# Tuning an antibody against a histidine kinase

The target, from the PAS/PAC sensor hybrid histidine kinase of Fimbriimonas ginsengisoli: MKVLVCHRNKAVLHMARINAEKHGVEVTVAKNGNEVLMLGRISRPDVIVLGNDLEKPSTDETVKMLKAEPTLRGVEVVITKGLLPDLFGTKKRFPFPWNKSAIS

The starting antibody Fv, numbered sequentially along each chain: VH: QVQLVESGGGVVQPGRSLRLSCAASGFTLSDFSMHWVRQAPGKGLEWVAVIMRDESVKSYIESVKGRFTISRDNSKNTLYLQMNSLRVEDTAVYYCALLGNIDYDLAGNWGQGTLVTVSS VL: DVVMTQSPLSLAVTLGQPASISCRSTQSLPYLDINYQLNWFQQRPGQSPRRLIYKASNRASGVPDRFSGSESGTDFTLKISRVEAEDVGLYYCMQTVQVPYTFGQGTKVEIK

Here is the predicted structure of the unmutated complex.
């Protein structure tokens, strides 16, 4: 499984890589919506995880850009709602909706 | 413009096999996660399986693991469900569906369904 | 697994009167934006399901404005402002937060 994670906080992106490796998920990270498009075309993810607070472009603008991209319009998008994946170690570190059992 | 058409349902005895097909038109099937959902007569909807854009990534409900295989043929733009070791409780109308994607004009599209009856 | 619980399971409504269906998820959705993950489907008698609402509150294309969805925490509501004869059928909420995807039990809406 390939996942693209976009969040403007570098610590969140770092934690996403660590947690993805722990669960056997291939992760690519992006800092903004323009990187999401660029890296999405290259990595061909199954799932894109977006922060709900992206800027220039916003989260909503990024979703519109993805819809307009022929090879990405069918990708599943998950948006975090005011919750950051465990920046301070206070919550479970499973930021993705998919797990390894998909293959069993 | 988007259309999903299921076929391959029928009446079979327990322990037998069936292969369901879902022919897609109006979109490229391999760009989307594709799902099977079933509905037993007089019962609610039950999600069964998904195949991701990466066709090696699949997931199933526990009750069908090891018996059912979801797959696709990109050259035919067709989704499949191979159902082995069928049981009476597998009796249902089976739908293929677009779920969980960002294009909500395409999302929520379901086929007409195909009936599978497993009985002696 | 995430459990979706619908209430009521059956609802008889006089034509032109409002109807309200609730759906509650278990507290297993703390990580994700539930708005993107909660859907409402309508299944008319003898037909395939169709999407009414996505992201908890957004009407799908072609859905009449008498249908609306709302959320409060883990509680989700589908409302029909004035029930019409064509609204008879089954209604399901569905979560796509995590696999396996799960539906509520369904709510049967009838005209009285």
């Amino acid at each position: 499984m390939k996942v693209l994670v976009c969040h403007r906080n570098k610590a969140v992106l770092h934690m996403a890589r660590i947690n993805a490796e722990k669960h056997g998920v291939e992760v690519t990270v992006a800092k903004n919506g323009n990187e999401v498009l660029m890296l999405g075309r290259i990595s061909r993810p199954d799932v894109i995880v977006l922060g709900n607070d992206l800027e220039k472009p916003s989260t909503d603008e990024t979703v519109k850009m993805l819809k307009a991209e022929p090879t990405l319009r069918g990708v599943e998008v998950v948006i975090t709602k005011g919750l950051l994946p465990d920046l301070f170690g206070t919550k479970k570190r499973f930021p993705f909706p998919w797990n390894k059992s998909a293959i069993s | 413009q988007v259309q999903l058409v299921e076929s391959g349902g029928g009446v079979v005895q327990p322990g037998r096999s069936l292969r369901l097909s879902c022919a897609a038109s109006g979109f490229t099937l391999s760009d989307f996660s594709m799902h099977w959902v079933r509905q037993a007569p007089g019962k609610g909807l039950e999600w069964v399986a998904v195949i991701m854009r990466d066709e090696s990534v699949k997931s199933y409900i526990e009750s069908v693991k090891g018996r059912f295989t979801i797959s696709r043929d990109n050259s035919k733009n067709t989704l499949y469900l191979q159902m082995n070791s069928l049981r009476v409780e597998d009796t249902a109308v089976y739908y293929c569906a677009l779920l969980g994607n960002i294009d909500y004009d395409l999302a929520g599209n379901w086929g007409q369904g195909t009936l599978v009856t497993v009985s002696s | 697994d995430v459990v979706m619980t619908q209430s009521p399971l059956s609802l008889a409504v006089t034509l032109g009167q409002p109807a309200s269906i609730s759906c509650r998820s278990t507290q297993s959705l703390p990580y994700l934006d539930i708005n993107y993950q909660l859907n409402w489907f309508q299944q008319r008698p003898g037909q395939s399901p169709r999407r009414l609402i996505y992201k908890a509150s957004n009407r799908a294309s072609g859905v009449p404005d008498r249908f609306s969805g709302s959320e409060s925490g883990t509680d989700f509501t589908l409302k029909i402002s004035r029930v019409e004869a064509e609204d008879v059928g089954l209604y399901y909420c569905m979560q796509t937060v995590q696999v396996p995807y799960t539906f509520g039990q369904g709510t049967k809406v009838e005209i009285k």

All structures and binding effects here are computer predictions rather than measurements.

## The light-chain loops

Q: Light D33 touches target I79 and K81, forming a backbone hydrogen bond with I79, and light Q98 rests on target P97. What does light D33→E/Q98→F do?

A: It is predicted to impair binding severely, so the starting design remains the template. No reliable complex emerges to show which mutation is responsible.

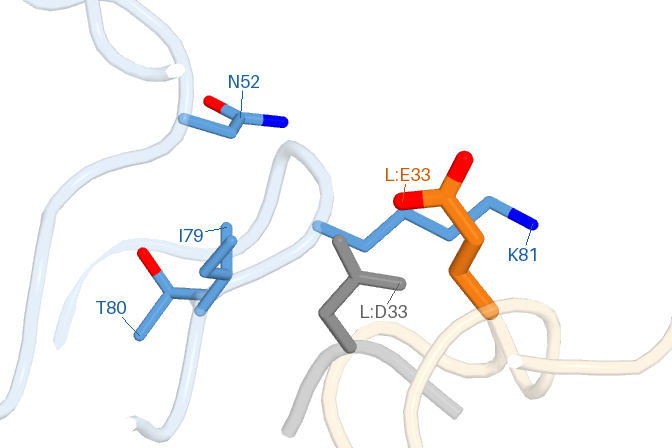
Light D33→E overlaid on the template's pose near target I79 and K81, with the old side chain gray, the new one orange and the target blue. The close-ups each come from a single predicted structure, whose polar contacts are dashed; the text follows the consensus of the predictions, so the two can differ.

Q: Light L29 and I34, on either side of D33, make no lasting target contact. How does light L29→P/D33→L/I34→V fare?

A: It scores above the template and replaces it. The antibody shifts: light L33 only grazes the target, while V34 takes over the backbone bond to target I79 and packs against N52, I79 and T80. Light P29 makes no stable contact. A less charged loop may suit this partly hydrophobic strand, though no mutation can be credited alone.

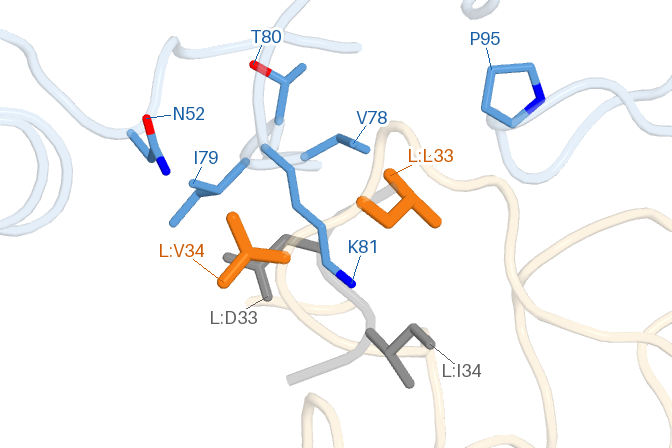
Light D33→L/I34→V beside target N52 and V78 to K81.

## The first two heavy-chain loops and their neighbours

Q: Heavy D54 hydrogen-bonds through its backbone to target D46, bringing two negative charges together. What follows from heavy D54→S?

A: Binding is predicted to improve, and this mutant becomes the template. The pose adjusts, and serine keeps the backbone bond while adding a side-chain bond to target D46. Exchanging repulsion for a hydrogen bond probably explains the gain.

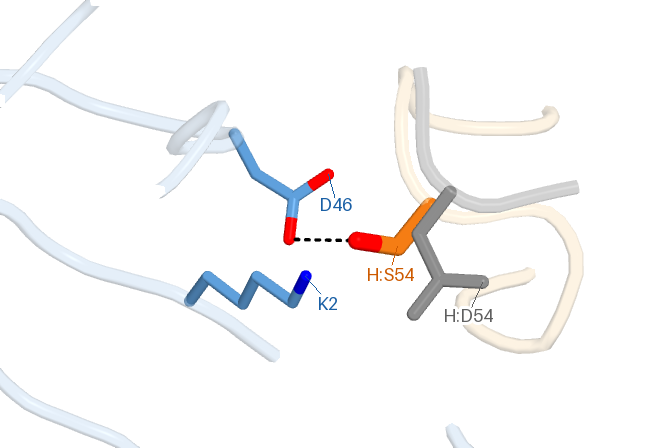
Heavy D54→S near target K2 and D46.

Q: Heavy F32 lies against target R73 and G74, while light Y101 brushes target P95. What about heavy F32→H/light Y101→V?

A: The mutant scores far below the template. Heavy H32 retains only target G74, and light V101 skims target W98. In the shifted pose, light L32 and V34 lose their backbone bonds to the target, which may account for much of the drop.

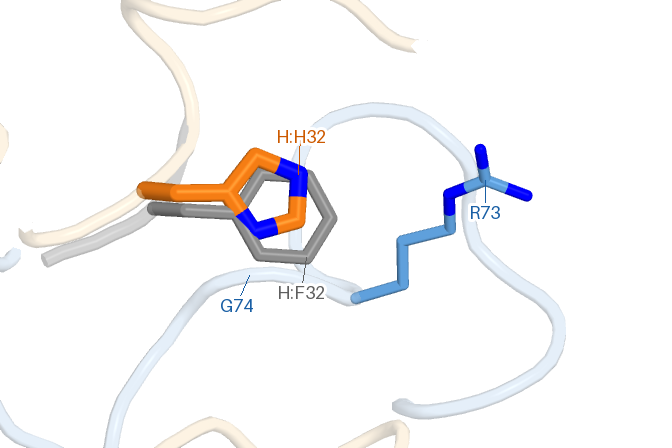
Heavy F32→H at target R73 and G74.

Q: Heavy R53 sits near positively charged target R44, hydrogen-bonds to P45, D46 and T71, and packs against V75. Light L32 pairs backbones with target K81, and light V99 touches target P97. How does heavy R53→D/light L32→I/V99→A compare?

A: It is predicted to impair binding greatly, with no dependable pose. Aspartate could attract target R44, but it cannot donate arginine's bonds to backbone carbonyls and may repel target D46. The light mutations could also contribute.

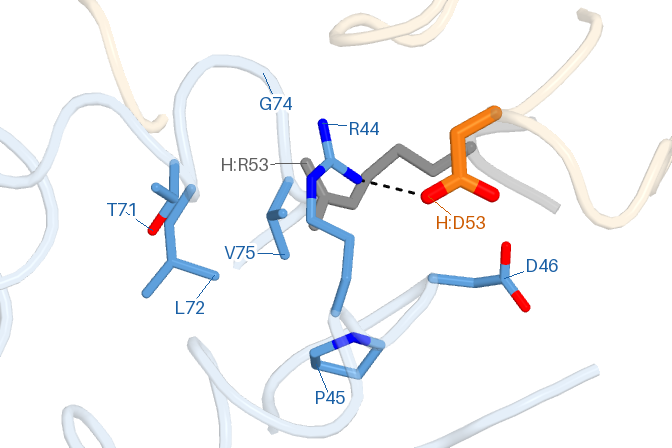
Heavy R53→D among target R44, P45, D46 and T71.

Q: Heavy S30 bonds through its backbone to target R44, and heavy L106 grazes target R73. With R53 still holding target P45, D46 and T71, what does heavy S30→Q/R53→Y/L106→T do?

A: It scores far below the template, and the model finds no convincing complex. Tyrosine's rigid ring and single hydroxyl probably cannot reproduce arginine's bonds, although three simultaneous mutations leave the cause open.

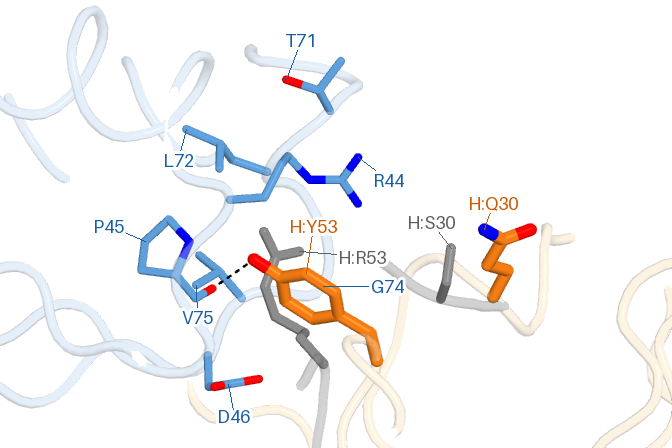
Heavy S30→Q/R53→Y near target R44, D46 and T71.

Q: Heavy S59 touches target P97, and light Y31 hydrogen-bonds to target D86. What happens with heavy R53→K/S59→R/light Y31→W, which keeps the charge at heavy 53?

A: Predicted binding is sharply impaired. In a shifted pose, lysine keeps target T71 and V75 but loses P45 and D46. Heavy R59 barely reaches target M1, light W31 rests on target P85, and heavy D31 loses its salt bridge to target R44. Charge alone may not replace arginine's branched hydrogen-bonding tip.

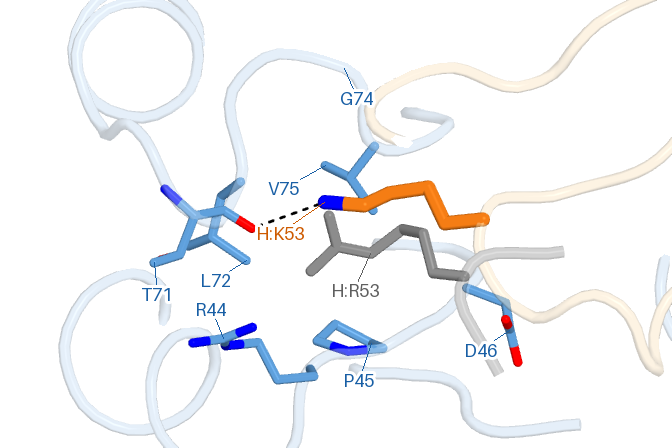
Heavy R53→K among target P45, D46, T71 and V75.

## The third heavy-chain loop and nearby positions

Q: Heavy I102 grazes target R73 and V75, light V97 grazes target R93 to P95, and light L32 contacts target K81 and D86. Where does heavy I102→N/light L32→D/V97→T land?

A: It scores about level with the template, which stays. Heavy N102 bonds to the backbone of target V77, light D32 bonds to target T80 instead of K81, and light T97 remains peripheral. Gains and losses may cancel.

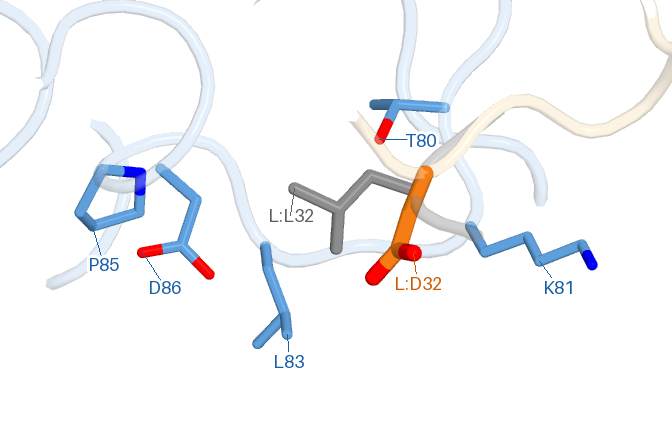
Light L32→D near target T80, K81 and D86.

Q: Heavy F32 covers target R73 and G74, and light V99 meets target P97. What comes of heavy F32→N/light V99→L?

A: The pair is predicted to impair binding substantially. As the pose moves, heavy N32 scarcely touches target G74, light L99 meets target A102, and heavy M52 leaves target P97. Losing the aromatic ring or disturbing the packing at P97 could be responsible.

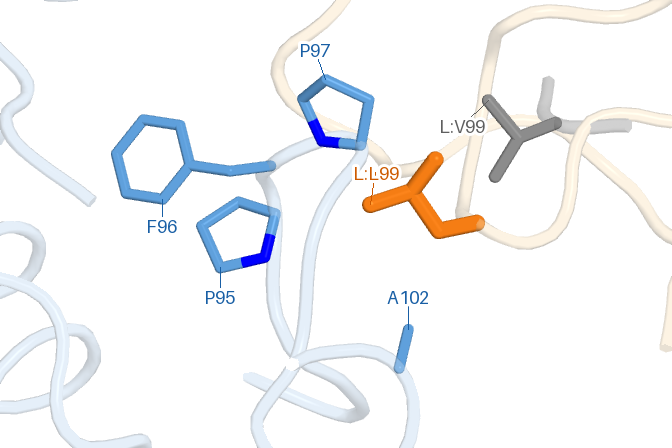
Light V99→L near target P97 and A102.

Q: Heavy I102 only skims target R73 and V75, while light L32 touches target K81 and D86. How does heavy I102→R/light L32→Y perform?

A: It scores above the template and is carried forward. Heavy R102 bonds to the backbones of target L72, R73 and V75, and neighbouring heavy D103 gains a salt bridge to target K67. Light Y32 keeps the K81 bond, packs against target P85 and L87, and bonds to the backbone of target R93. Both side chains seem to supply donors with enough reach for the target's backbone, though their shares are unknown.

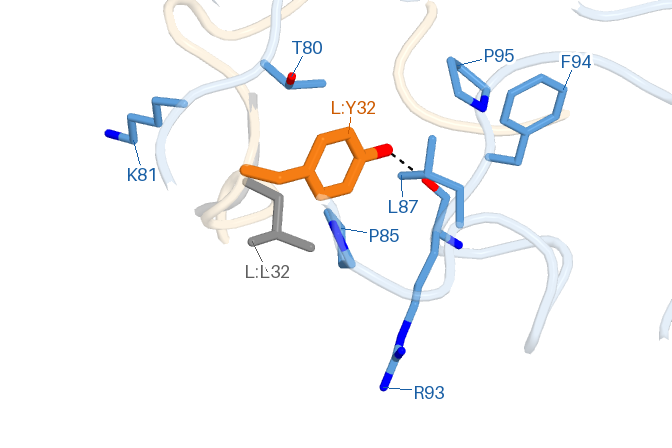
Light L32→Y among target K81, P85, L87 and R93.

## The second heavy-chain loop and surrounding contacts

Q: Heavy S54 holds target D46 through both backbone and side chain. What is the effect of heavy S54→P?

A: Binding is predicted to be severely impaired, and no pose is reliable. Proline has neither a backbone NH nor a hydroxyl, so it probably forfeits both bonds and may also distort the loop.

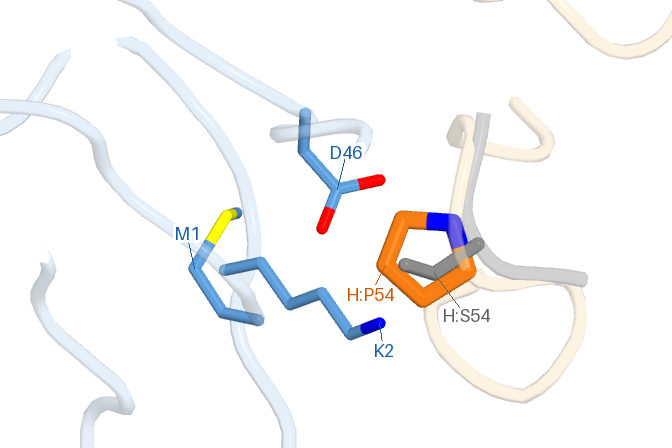
Heavy S54→P overlaid on the template's pose beside target D46.

Q: Light Y31 now rests on target P85. What does light Y31→N change?

A: Predicted binding is essentially unchanged, and the template keeps tyrosine. Asparagine just brushes target K81, while light V34 gains contact with target T80 and K81. The ring appears dispensable here.

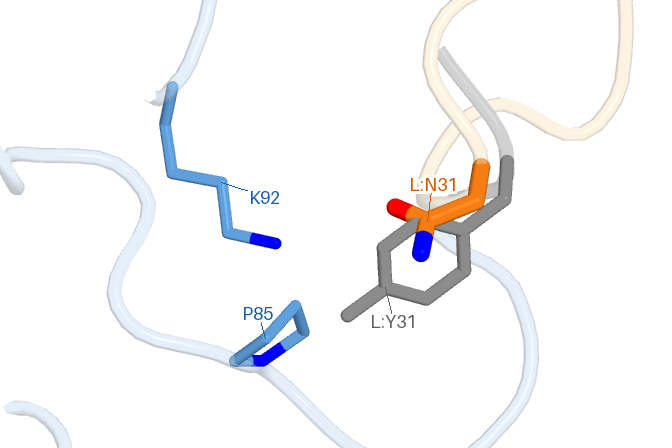
Light Y31→N near target P85 and K92.

Q: Heavy R53 still bonds to target P45, D46 and T71 despite the nearby charge of R44. How does heavy R53→G fare?

A: It scores far below the template, without a trustworthy pose. This lone mutation suggests that arginine's bonds and packing outweigh any repulsion, though glycine may also loosen the loop.

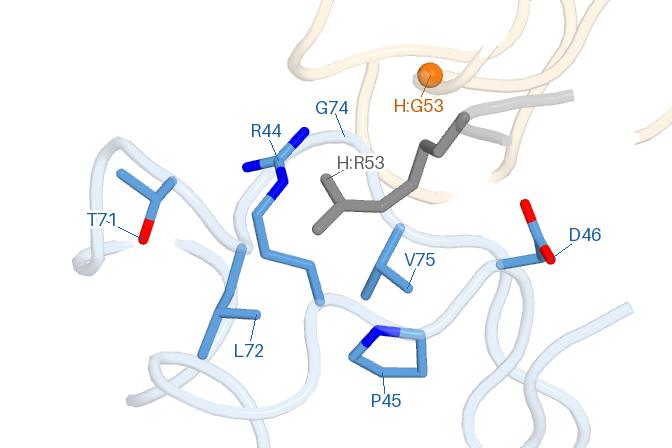
Heavy R53→G overlaid on the template's pose near target R44, P45, D46 and T71.

Q: Heavy S54 bonds to target D46, heavy S59 touches target P97, and light Y101 now bonds to the backbone of target P95. What about heavy S54→E/S59→R/light Y101→W?

A: A large impairment of binding is predicted. Heavy E54 bonds to target M1 but restores a negative charge beside D46. Heavy R59 bonds to target S101, and light W101 packs against target P97 and W98. The shift takes heavy V50 and M52 off P97, and that loss plus the repulsion may outweigh the new contacts.

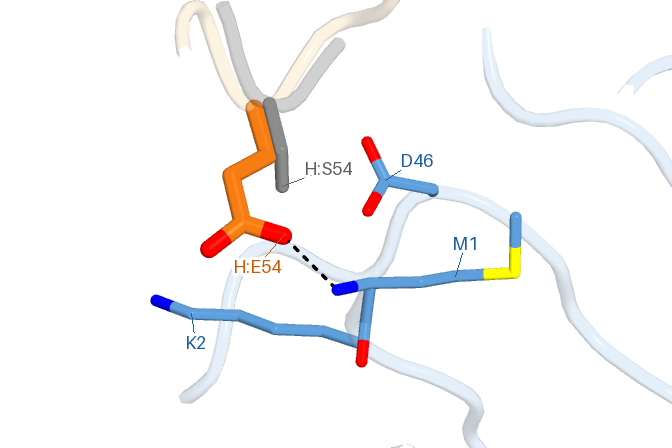
Heavy S54→E near target M1, K2 and D46.

Q: Heavy F32 contacts target R73 and G74, heavy V57 contacts target M1 and P97, and heavy D105 contacts target K67. What does heavy F32→L/V57→M/D105→N do?

A: This mutant scores far below the template and yields no credible complex. Losing the ring, crowding target P97 or removing a charge near K67 could each matter.

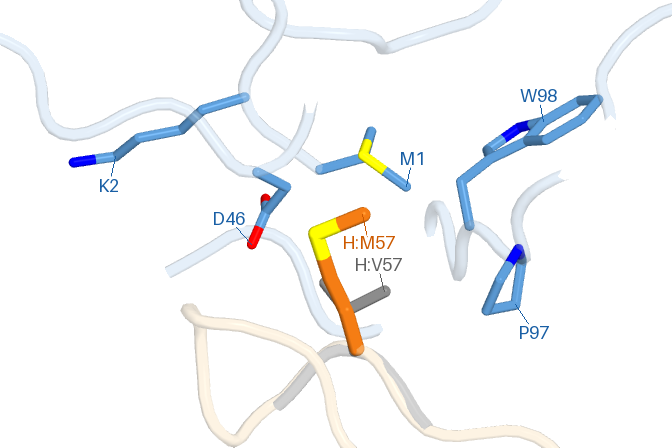
Heavy V57→M overlaid on the template's pose near target M1 and P97.

## The whole interface

The best design carries heavy D54→S/I102→R and light L29→P/L32→Y/D33→L/I34→V. It scores far above the start, with a confidently predicted interface.

Its sequence: VH: QVQLVESGGGVVQPGRSLRLSCAASGFTLSDFSMHWVRQAPGKGLEWVAVIMRSESVKSYIESVKGRFTISRDNSKNTLYLQMNSLRVEDTAVYYCALLGNRDYDLAGNWGQGTLVTVSS VL: DVVMTQSPLSLAVTLGQPASISCRSTQSPPYYLVNYQLNWFQQRPGQSPRRLIYKASNRASGVPDRFSGSESGTDFTLKISRVEAEDVGLYYCMQTVQVPYTFGQGTKVEIK

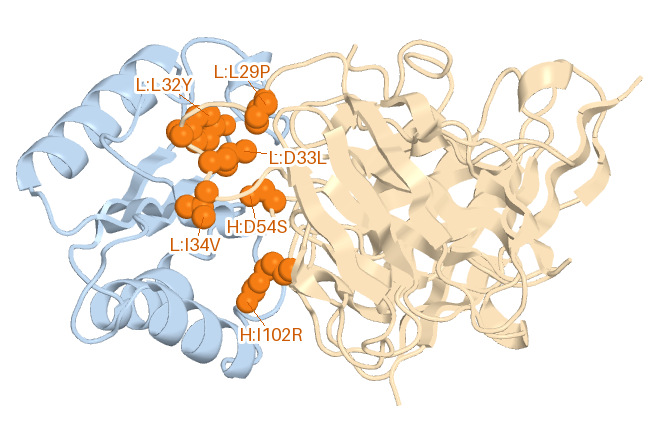
The final complex, with the target pale blue, the antibody pale orange and the mutated side chains as orange spheres.

The predictions favor arginine at heavy 53, bonding to the backbones of target P45 and T71, and a small neutral donor at heavy 54 facing target D46. As a pair, they favor heavy R102 against the target's L72 to V75 loop and light Y32 against target P85, L87 and R93. Light V34 supplies compact hydrophobic contact with target I79, while light 31 tolerates a smaller polar residue.

They argue against replacing heavy R53 or putting proline or an acid at heavy 54. More tentatively, since these positions changed only in combination, they favor keeping the ring of heavy F32 on target R73 and G74, keeping light Y101 at target P95, and avoiding larger side chains around target P97.